Side-chain swaps in a nanobody against a fission yeast NADH-ubiquinone oxidoreductase subunit homolog

An arginine sits on a loop of the target right beside a leucine, presenting a positive charge and a greasy surface side by side. The target is the mitochondrial NADH-ubiquinone oxidoreductase 24 kDa subunit homolog C11E3.12 from Schizosaccharomyces pombe, and the binder is a nanobody of 122 residues. All structures and binding effects here are computed, not measured.

Target sequence: MKPIRFFKPENLQLAKAILARYPLRFQSAALVPLLDLAQRQHGTWIPPTAMYEIASLAGVSIDYVHSLILAYPNDFFWRPKKPRVRICNSWMCQQAAEEQGNSNWDSQCRSVATKYGFDVENTGCLGNCFQGPAMWINDKIYGVNTKEKLVDIMEALTQKKN

Starting nanobody: EVQLVESGGGLVQPGGSLRLSCAASGFTFSDYAMGWFRQAPGQEREFVALITWSGGNTDYEDSAKGRFTISRDNAKNTVYLQMNSLKPEDTGVYFCAASWGTYYDSRGYNYWGQGTQVTVSS

This is the structural model for those sequences.
């Protein structure tokens, strides 16, 4: 049966170099760096084709590769990350929004972010409430005080205009 | 079309030697690890030897160590098994196989040859 291929040629050579550092009877020791390489090539997660090729290259079962991914859930992801916004709902950020006349700021931010395909959730203090209202967009902290500024940020991050 | 064609089998007396060859076509030979397997009548295919993509690493089943040597020539798309000090227990059909990775289990191999008979008997 024809082997499943995921790695670009340059990354396949790197994968084989990684495997060569480990004994032939212990190629499973290379799985963590191979998974890291696959995730870096694909972007933010490891697709099934990468899992199959890694299993083949290292001579292990696909179940073993999958269980290893699940053992490191903060490092390896087996499905696309949906982009997300975390809106600070600390008292300081609520006060900052009210002082700017934005008593429904949370609702406005949620409406905008959802239109750009972001998951939206509330969070406690992000450590940046002095610049409030604060939010965390794709793991970066922003001080955002207008709907227009939020739209500008969302357009820049998605390269879409709404 | 992928093809693996073994040759060099035959009848030999105990203590004798044989050199098996496996000519590969239809795929990029240097991208694959290669293995040899043996099947005696009424038994499953058993791992004998493997060699990595570049030929830099080899491994053998325990009884073959020191007697058999696997090698490859990527310019000729050929893998070899030099079998010395042959014993009656070595009798069987020898299969060449190609795998994307390094497998000891026959189920991990992508392509198989037809096999060549090796008989060690007085």
């Amino acid at each position: 049966m024809k082997p499943i291929r995921f790695f670009k040629p340059e990354n396949l050579q790197l994968a084989k170099a990684i495997l060569a550092r480990y004994p032939l009877r212990f190629q499973s020791a290379a799985l963590v760096p191979l998974l890291d390489l696959a995730q870096r090539q694909h972007g933010t997660w490891i697709p099934p084709t990468a899992m199959y090729e890694i299993a083949s290259l290292a001579g292990v079962s696909i179940d073993y590769v999958h269980s290893l991914i699940l053992a490191y859930p903060n490092d390896f992801f087996w499905r696309p990350k949906k982009p997300r916004v975390r809106i600070c709902n600390s008292w300081m950020c609520q006060q900052a929004a009210e002082e700017q006349g934005n008593s429904n700021w949370d609702s406005q931010c949620r409406s905008v972010a959802t239109k750009y395909g972001f998951d939206v959730e509330n969070t406690g203090c992000l450590g940046n409430c002095f610049q409030g209202p604060a939010m965390w967009i794709n793991d970066k902290i922003y001080g955002v005080n207008t709907k227009e500024k939020l739209v500008d940020i969302m357009e820049a991050l998605t390269q879409k205009k709404n | 079309e992928v093809q693996l064609v073994e040759s060099g089998g035959g009848l030999v007396q105990p203590g004798g030697s044989l050199r098996l060859s496996c000519a590969a076509s239809g795929f990029t030979f240097s991208d694959y690890a290669m293995g040899w397997f043996r099947q005696a009548p009424g038994q499953e295919r058993e791992f004998v030897a493997l060699i990595t993509w570049s030929g830099g690493n080899t491994d053998y089943e325990d009884s073959a160590k020191g007697r058999f040597t696997i090698s490859r020539d990527n310019a000729k798309n050929t893998v070899y098994l030099q079998m010395n000090s042959l014993k009656p227990e070595d009798t069987g059909v020898y299969f060449c196989a190609a795998s994307w990775g390094t497998y000891y289990d026959s189920r991990g191999y992508n392509y198989w040859g037809q096999g060549t008979q090796v008989t060690v008997s007085s």

Residues are numbered sequentially along each chain, not by an antibody scheme. In the starting model, the binder's Asp59, Tyr60 and Tyr104 meet that arginine, Arg25, while its Thr52, Asn57 and Thr102 gather around the neighbouring Leu24. The binder's Trp100, in CDR3, lies against target residues Pro3, Arg5, Leu12, Glu53, Ser56 and Leu57. Each trial makes one swap in the baseline, the best design so far, and is judged against it.

1. Aspartate goes in place of Thr52, a CDR2 residue that rests against the target's Leu24. Predicted affinity is about the same, and the baseline stays. The aspartate finds no lasting partner, but the binder's Leu50 and Tyr104 now reach Leu24, and its Tyr103 gains a hydrogen bond to the backbone of target Ser56. These contacts may make up for the one lost.

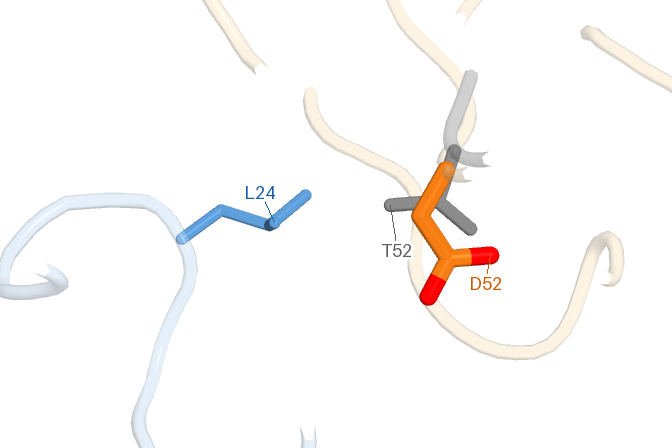
Aspartate in place of Thr52, with the old side chain in gray, the new one in orange and the target's Leu24 in blue. Only one of the repeated predictions is pictured each time, with dashes for its possible hydrogen bonds; the text counts only contacts that most of the models share.

2. This trial puts phenylalanine in place of Asn57, another CDR2 residue touching the target's Leu24. The result is a large predicted loss, and the swap is dropped. The nanobody can no longer be placed reliably on the target, so there are no new contacts to interpret. A ring might seem a natural partner for leucine, but this position may need something smaller or more polar.

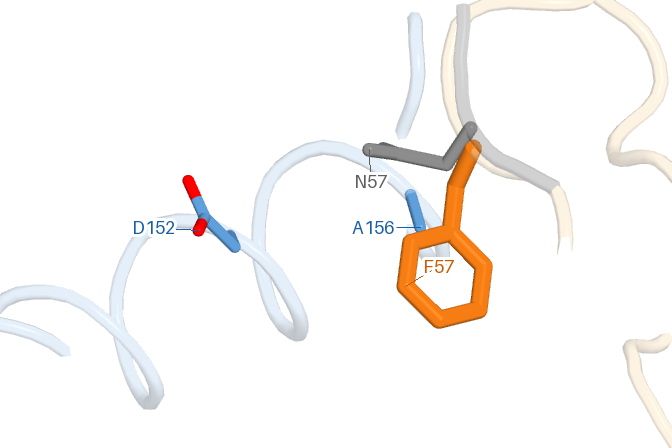
Phenylalanine in place of Asn57, with the old binder laid onto the new pose and target residues Asp152 and Ala156 drawn.

3. In CDR3, threonine goes in place of Tyr103, which lies against the target's Ser56 and Gly59 and hydrogen-bonds to the backbone of its Ala55. The modelled interaction gets much stronger, and this design becomes the baseline. Threonine only grazes Gly59, but the adjacent binder residue, Thr102, gains a backbone-to-backbone hydrogen bond with target Leu57. Tyrosine may have held the loop in a less favorable position despite its own contacts, so it pays to check the neighbours of a swap.

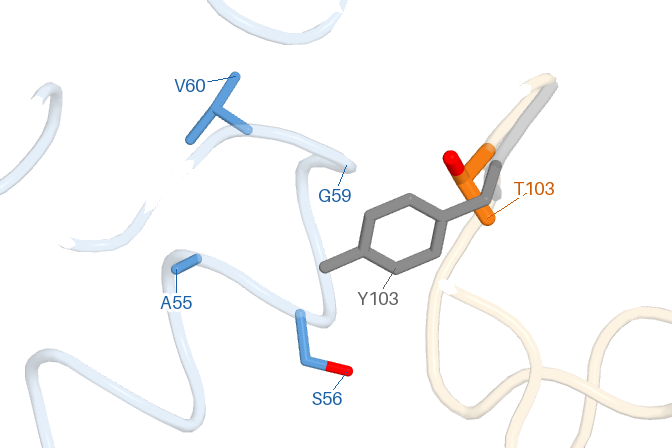
Threonine in place of Tyr103, beside the target's Ala55, Ser56, Gly59 and Val60.

4. Leucine is tried in place of Thr102, the CDR3 residue that touches target Leu24 and makes that backbone bond to target Leu57. Predicted binding is essentially unchanged, so threonine stays. Leucine keeps the backbone bond but contacts the target's Gln27 instead of Leu24, apparently an even trade.

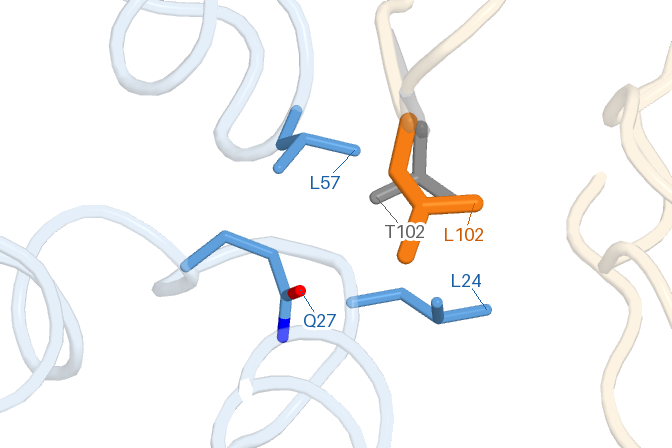
Leucine in place of Thr102, with the target's Leu24, Gln27 and Leu57.

5. Back in CDR2, leucine goes in place of Asn57, which leans on the target's Leu24. This variant is predicted to bind more weakly and is set aside. The new side chain still meets Leu24, but the backbone bond between binder Thr102 and target Leu57 disappears. Leucine is close to asparagine in size, so this result and the phenylalanine one suggest that the polarity or shape of the amide matters here.

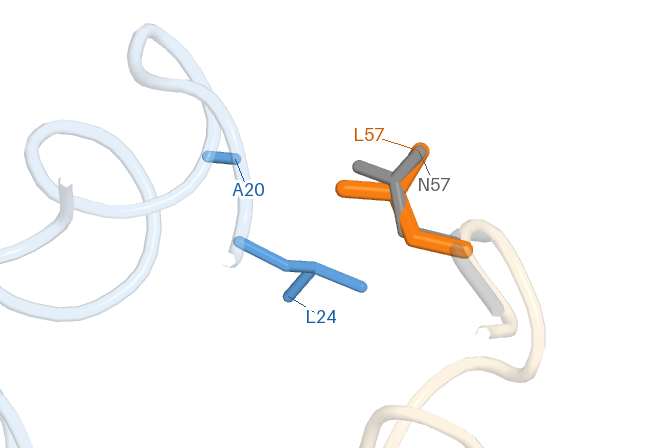
Leucine in place of Asn57, near the target's Ala20 and Leu24.

6. Glycine in place of Thr102 changes the CDR3 residue that meets target Leu24 with its side chain and target Leu57 with its backbone. Predicted affinity is far lower, and the baseline holds. Glycine merely brushes the target's Leu57 and Gly59, and the backbone bond is gone. New contacts from binder Thr52 to target Leu24 and from binder Trp53 to target Leu19 do not compensate. A side chain here probably both fills space and steadies the backbone for hydrogen bonding.

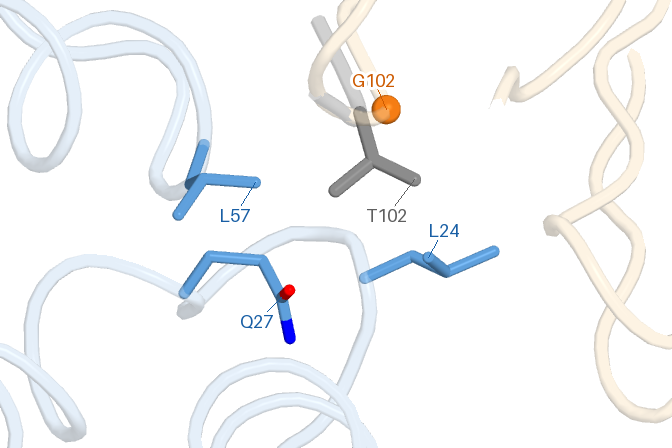
Glycine in place of Thr102, shown with target residues Leu24, Gln27 and Leu57.

7. Isoleucine in place of Thr102 alters the same contact point with the target's Leu24 and Leu57. The design is predicted to bind more tightly and becomes the baseline, now carrying Ile102 and Thr103. Isoleucine reaches both Leu24 and Gln27 on the target, where threonine and leucine each reached only one of them, and its backbone bonds to the target's Leu57 and Gly59. Like threonine, it branches at the beta carbon, which may keep the backbone extended while its extra hydrocarbon covers more surface.

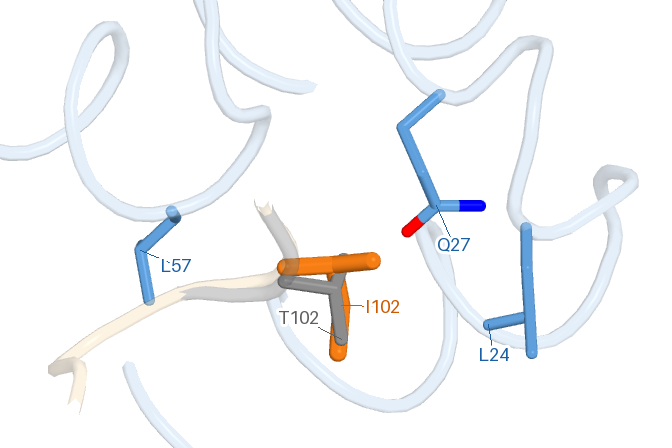
Isoleucine in place of Thr102, among the target's Leu24, Gln27 and Leu57.

8. Glycine goes in place of Thr103, whose only contact is a light one with the target's Gly59. The modelled interaction gets weaker, and threonine is retained. Glycine makes no persistent contact, although the binder's Asn110 and Tyr111 pick up the target's Pro3 and Lys2, respectively. Since threonine touched so little, the contacts explain the loss poorly. Added flexibility in CDR3 is one possible cause.

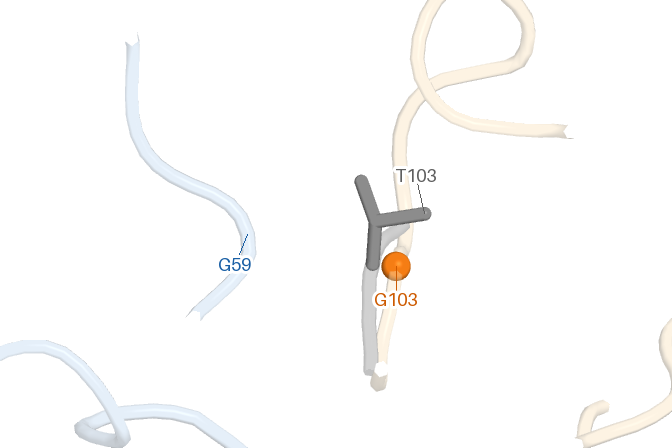
Glycine in place of Thr103, with the target's Gly59.

9. Tyrosine in place of Thr103 returns the starting residue to the spot that skims target Gly59, this time next to the binder's Ile102. Predicted affinity is lower, so the baseline is unchanged. The ring again lies against the target's Ser56 and Gly59, without its earlier hydrogen bond to Ala55. Tyrosine trails threonine with either neighbour, which suggests that its own fit is at fault.

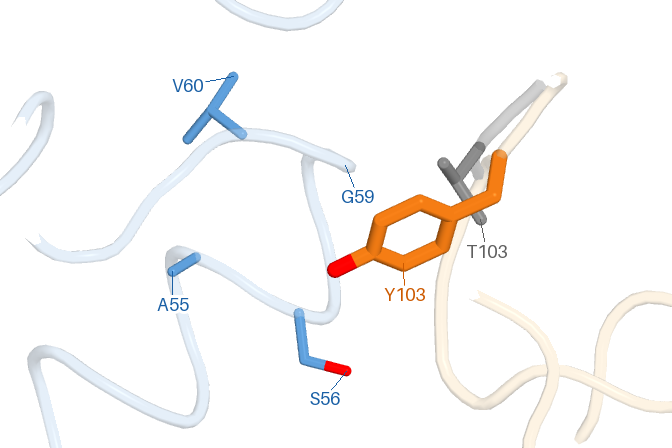
Tyrosine in place of Thr103, alongside target residues Ala55, Ser56, Gly59 and Val60.

10. Serine is put in place of Ile102, which contacts the target's Leu24 and Gln27 and bonds to the backbone of its Leu57 and Gly59. A predicted loss follows, and isoleucine stays. Serine makes only glancing contact with Leu24, Leu57 and Gly59, and the binder's Tyr60 loses its backbone hydrogen bond to target Arg25. Binder Asp31 gains a salt bridge to target Lys16, and binder Thr52 and Trp53 add contacts, but these appear insufficient. Like glycine, serine is probably too small to seat this part of the loop.

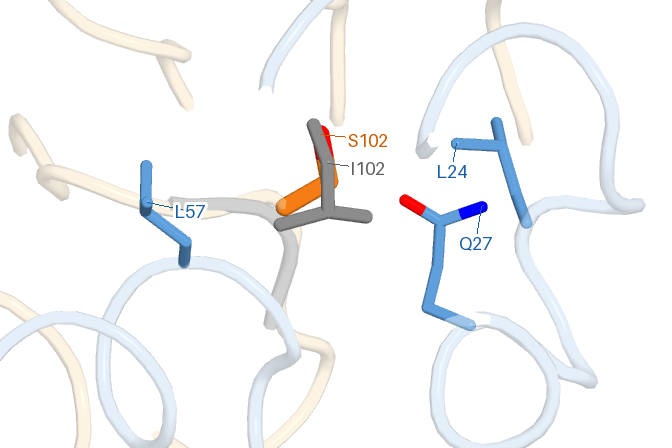
Serine in place of Ile102, with the target's Leu24, Gln27 and Leu57 drawn.

11. This trial puts tryptophan in place of Thr103, the CDR3 residue in faint contact with target Gly59. There is a slight predicted gain, and the swap joins the baseline. Tryptophan spreads over the target's Ser56, Gly59 and Val60 and hydrogen-bonds to the Ser56 backbone. Bulk alone therefore seems not to have been tyrosine's problem. The indole ring reaches the hydrophobic Val60 and places its hydrogen-bond donor differently, which may just repay the cost of accommodating it.

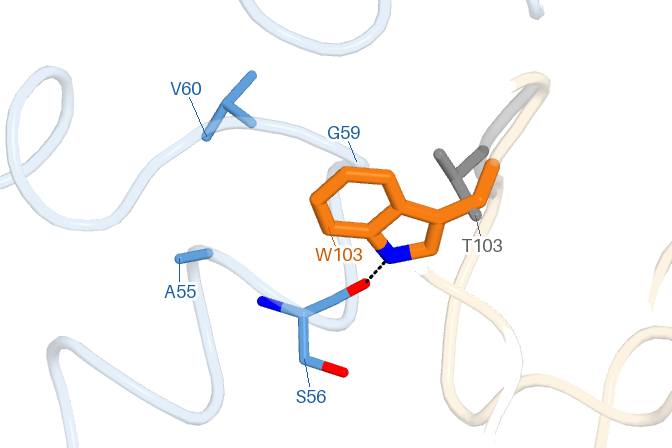
Tryptophan in place of Thr103, beside the target's Ala55, Ser56, Gly59 and Val60.

12. In CDR1, tryptophan goes in place of Tyr32, which sits against the target's Pro3. The modelled interaction is about as strong as before, and tyrosine is kept. Tryptophan meets the same proline, and the binder's Tyr111 gains a contact with target Met1. Aromatic rings often pair well with proline, and the smaller one seems to be enough.

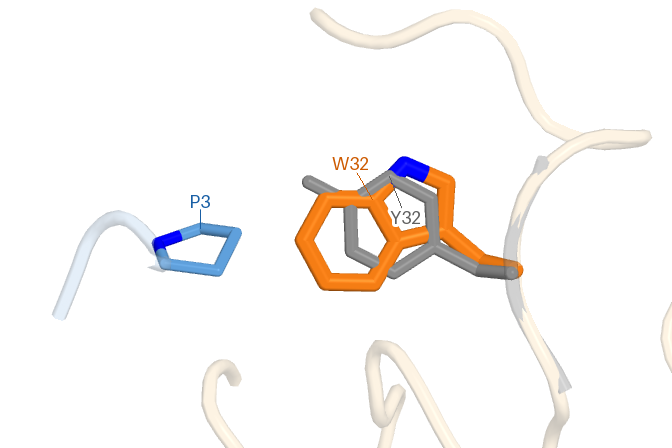
Tryptophan in place of Tyr32, next to the target's Pro3.

13. Arginine is tried in place of Trp53, a CDR2 residue lying along the target's Lys16. Predicted affinity is much lower, and the swap is discarded. The model yields no trustworthy arrangement of the complex, so any explanation is tentative. An indole face suits lysine's hydrocarbon stem and charged tip, whereas arginine would bring a like charge close to it.

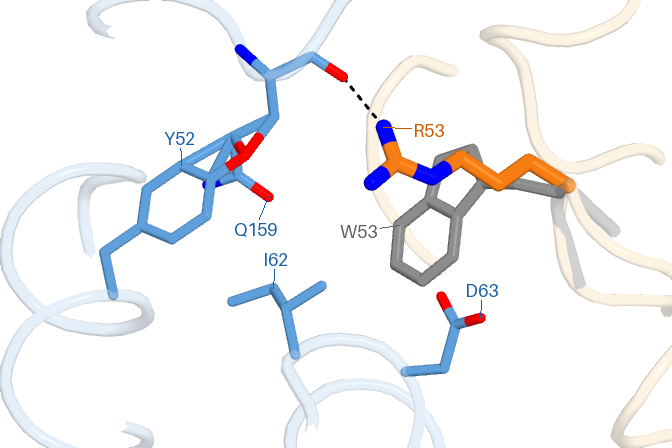
Arginine in place of Trp53, with the old binder overlaid on the new pose and the target's Tyr52, Ile62, Asp63 and Gln159 drawn.

14. Tyrosine goes in place of Asp59, the CDR2 residue that forms a salt bridge with the target's Arg25. The variant is predicted to bind far more weakly, and aspartate remains. Where this nanobody sits on the target is uncertain. Losing the charge partner of Arg25 is the likely cause, though this swap alone cannot separate that from the added bulk.

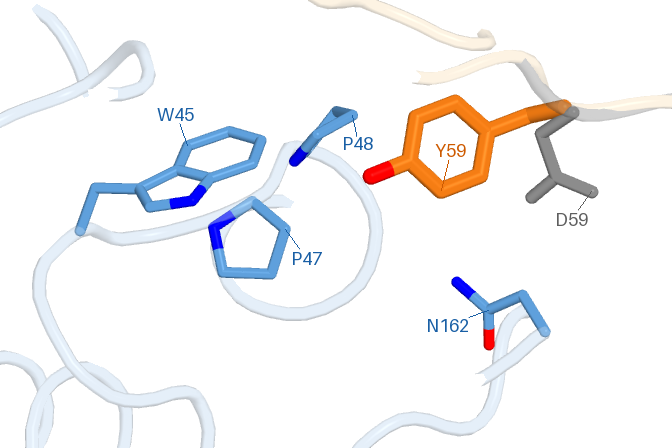
Tyrosine in place of Asp59, with the old binder superimposed on the new pose and the target's Trp45, Pro47, Pro48 and Asn162 drawn.

The best design of the series has isoleucine in place of Thr102 and tryptophan in place of Tyr103. It is predicted to bind far more tightly than the start, and its interface is modelled with confidence.

Final nanobody: EVQLVESGGGLVQPGGSLRLSCAASGFTFSDYAMGWFRQAPGQEREFVALITWSGGNTDYEDSAKGRFTISRDNAKNTVYLQMNSLKPEDTGVYFCAASWGIWYDSRGYNYWGQGTQVTVSS

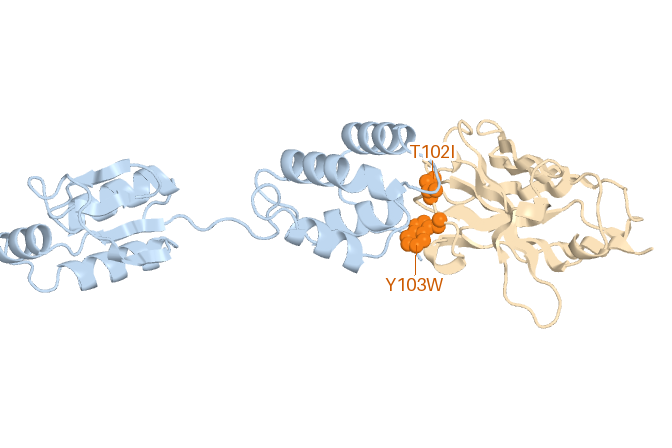
The whole final complex, with the target in pale blue, the binder in pale orange and the side chains that differ from the start as orange spheres.

In CDR3, the predictions favor a beta-branched hydrophobic residue at binder position 102, covering the target's Leu24 and Gln27 while its backbone pairs with target Leu57. At position 103 they favor tryptophan, lying across the target's Ser56, Gly59 and Val60, with threonine close behind. In CDR2 they favor keeping the aromatic Trp53 against target Lys16, the small polar Asn57 beside target Leu24 and the acidic Asp59 opposite target Arg25.

The final model also rests on binder residues that are never swapped, so their preferences are untested. Trp100 contacts the target's Pro3, Arg5, Leu12, Glu53 and Leu57, Asp31 bonds to target Lys16, Tyr60 and Tyr104 hold target Arg25, and Asn110 bonds to target Met1. The binder tolerates aspartate at 52 and tryptophan at 32 without a clear predicted gain. The predictions advise against glycine or serine at binder position 102, glycine or tyrosine at 103, leucine or phenylalanine at 57, arginine at 53 and tyrosine at 59.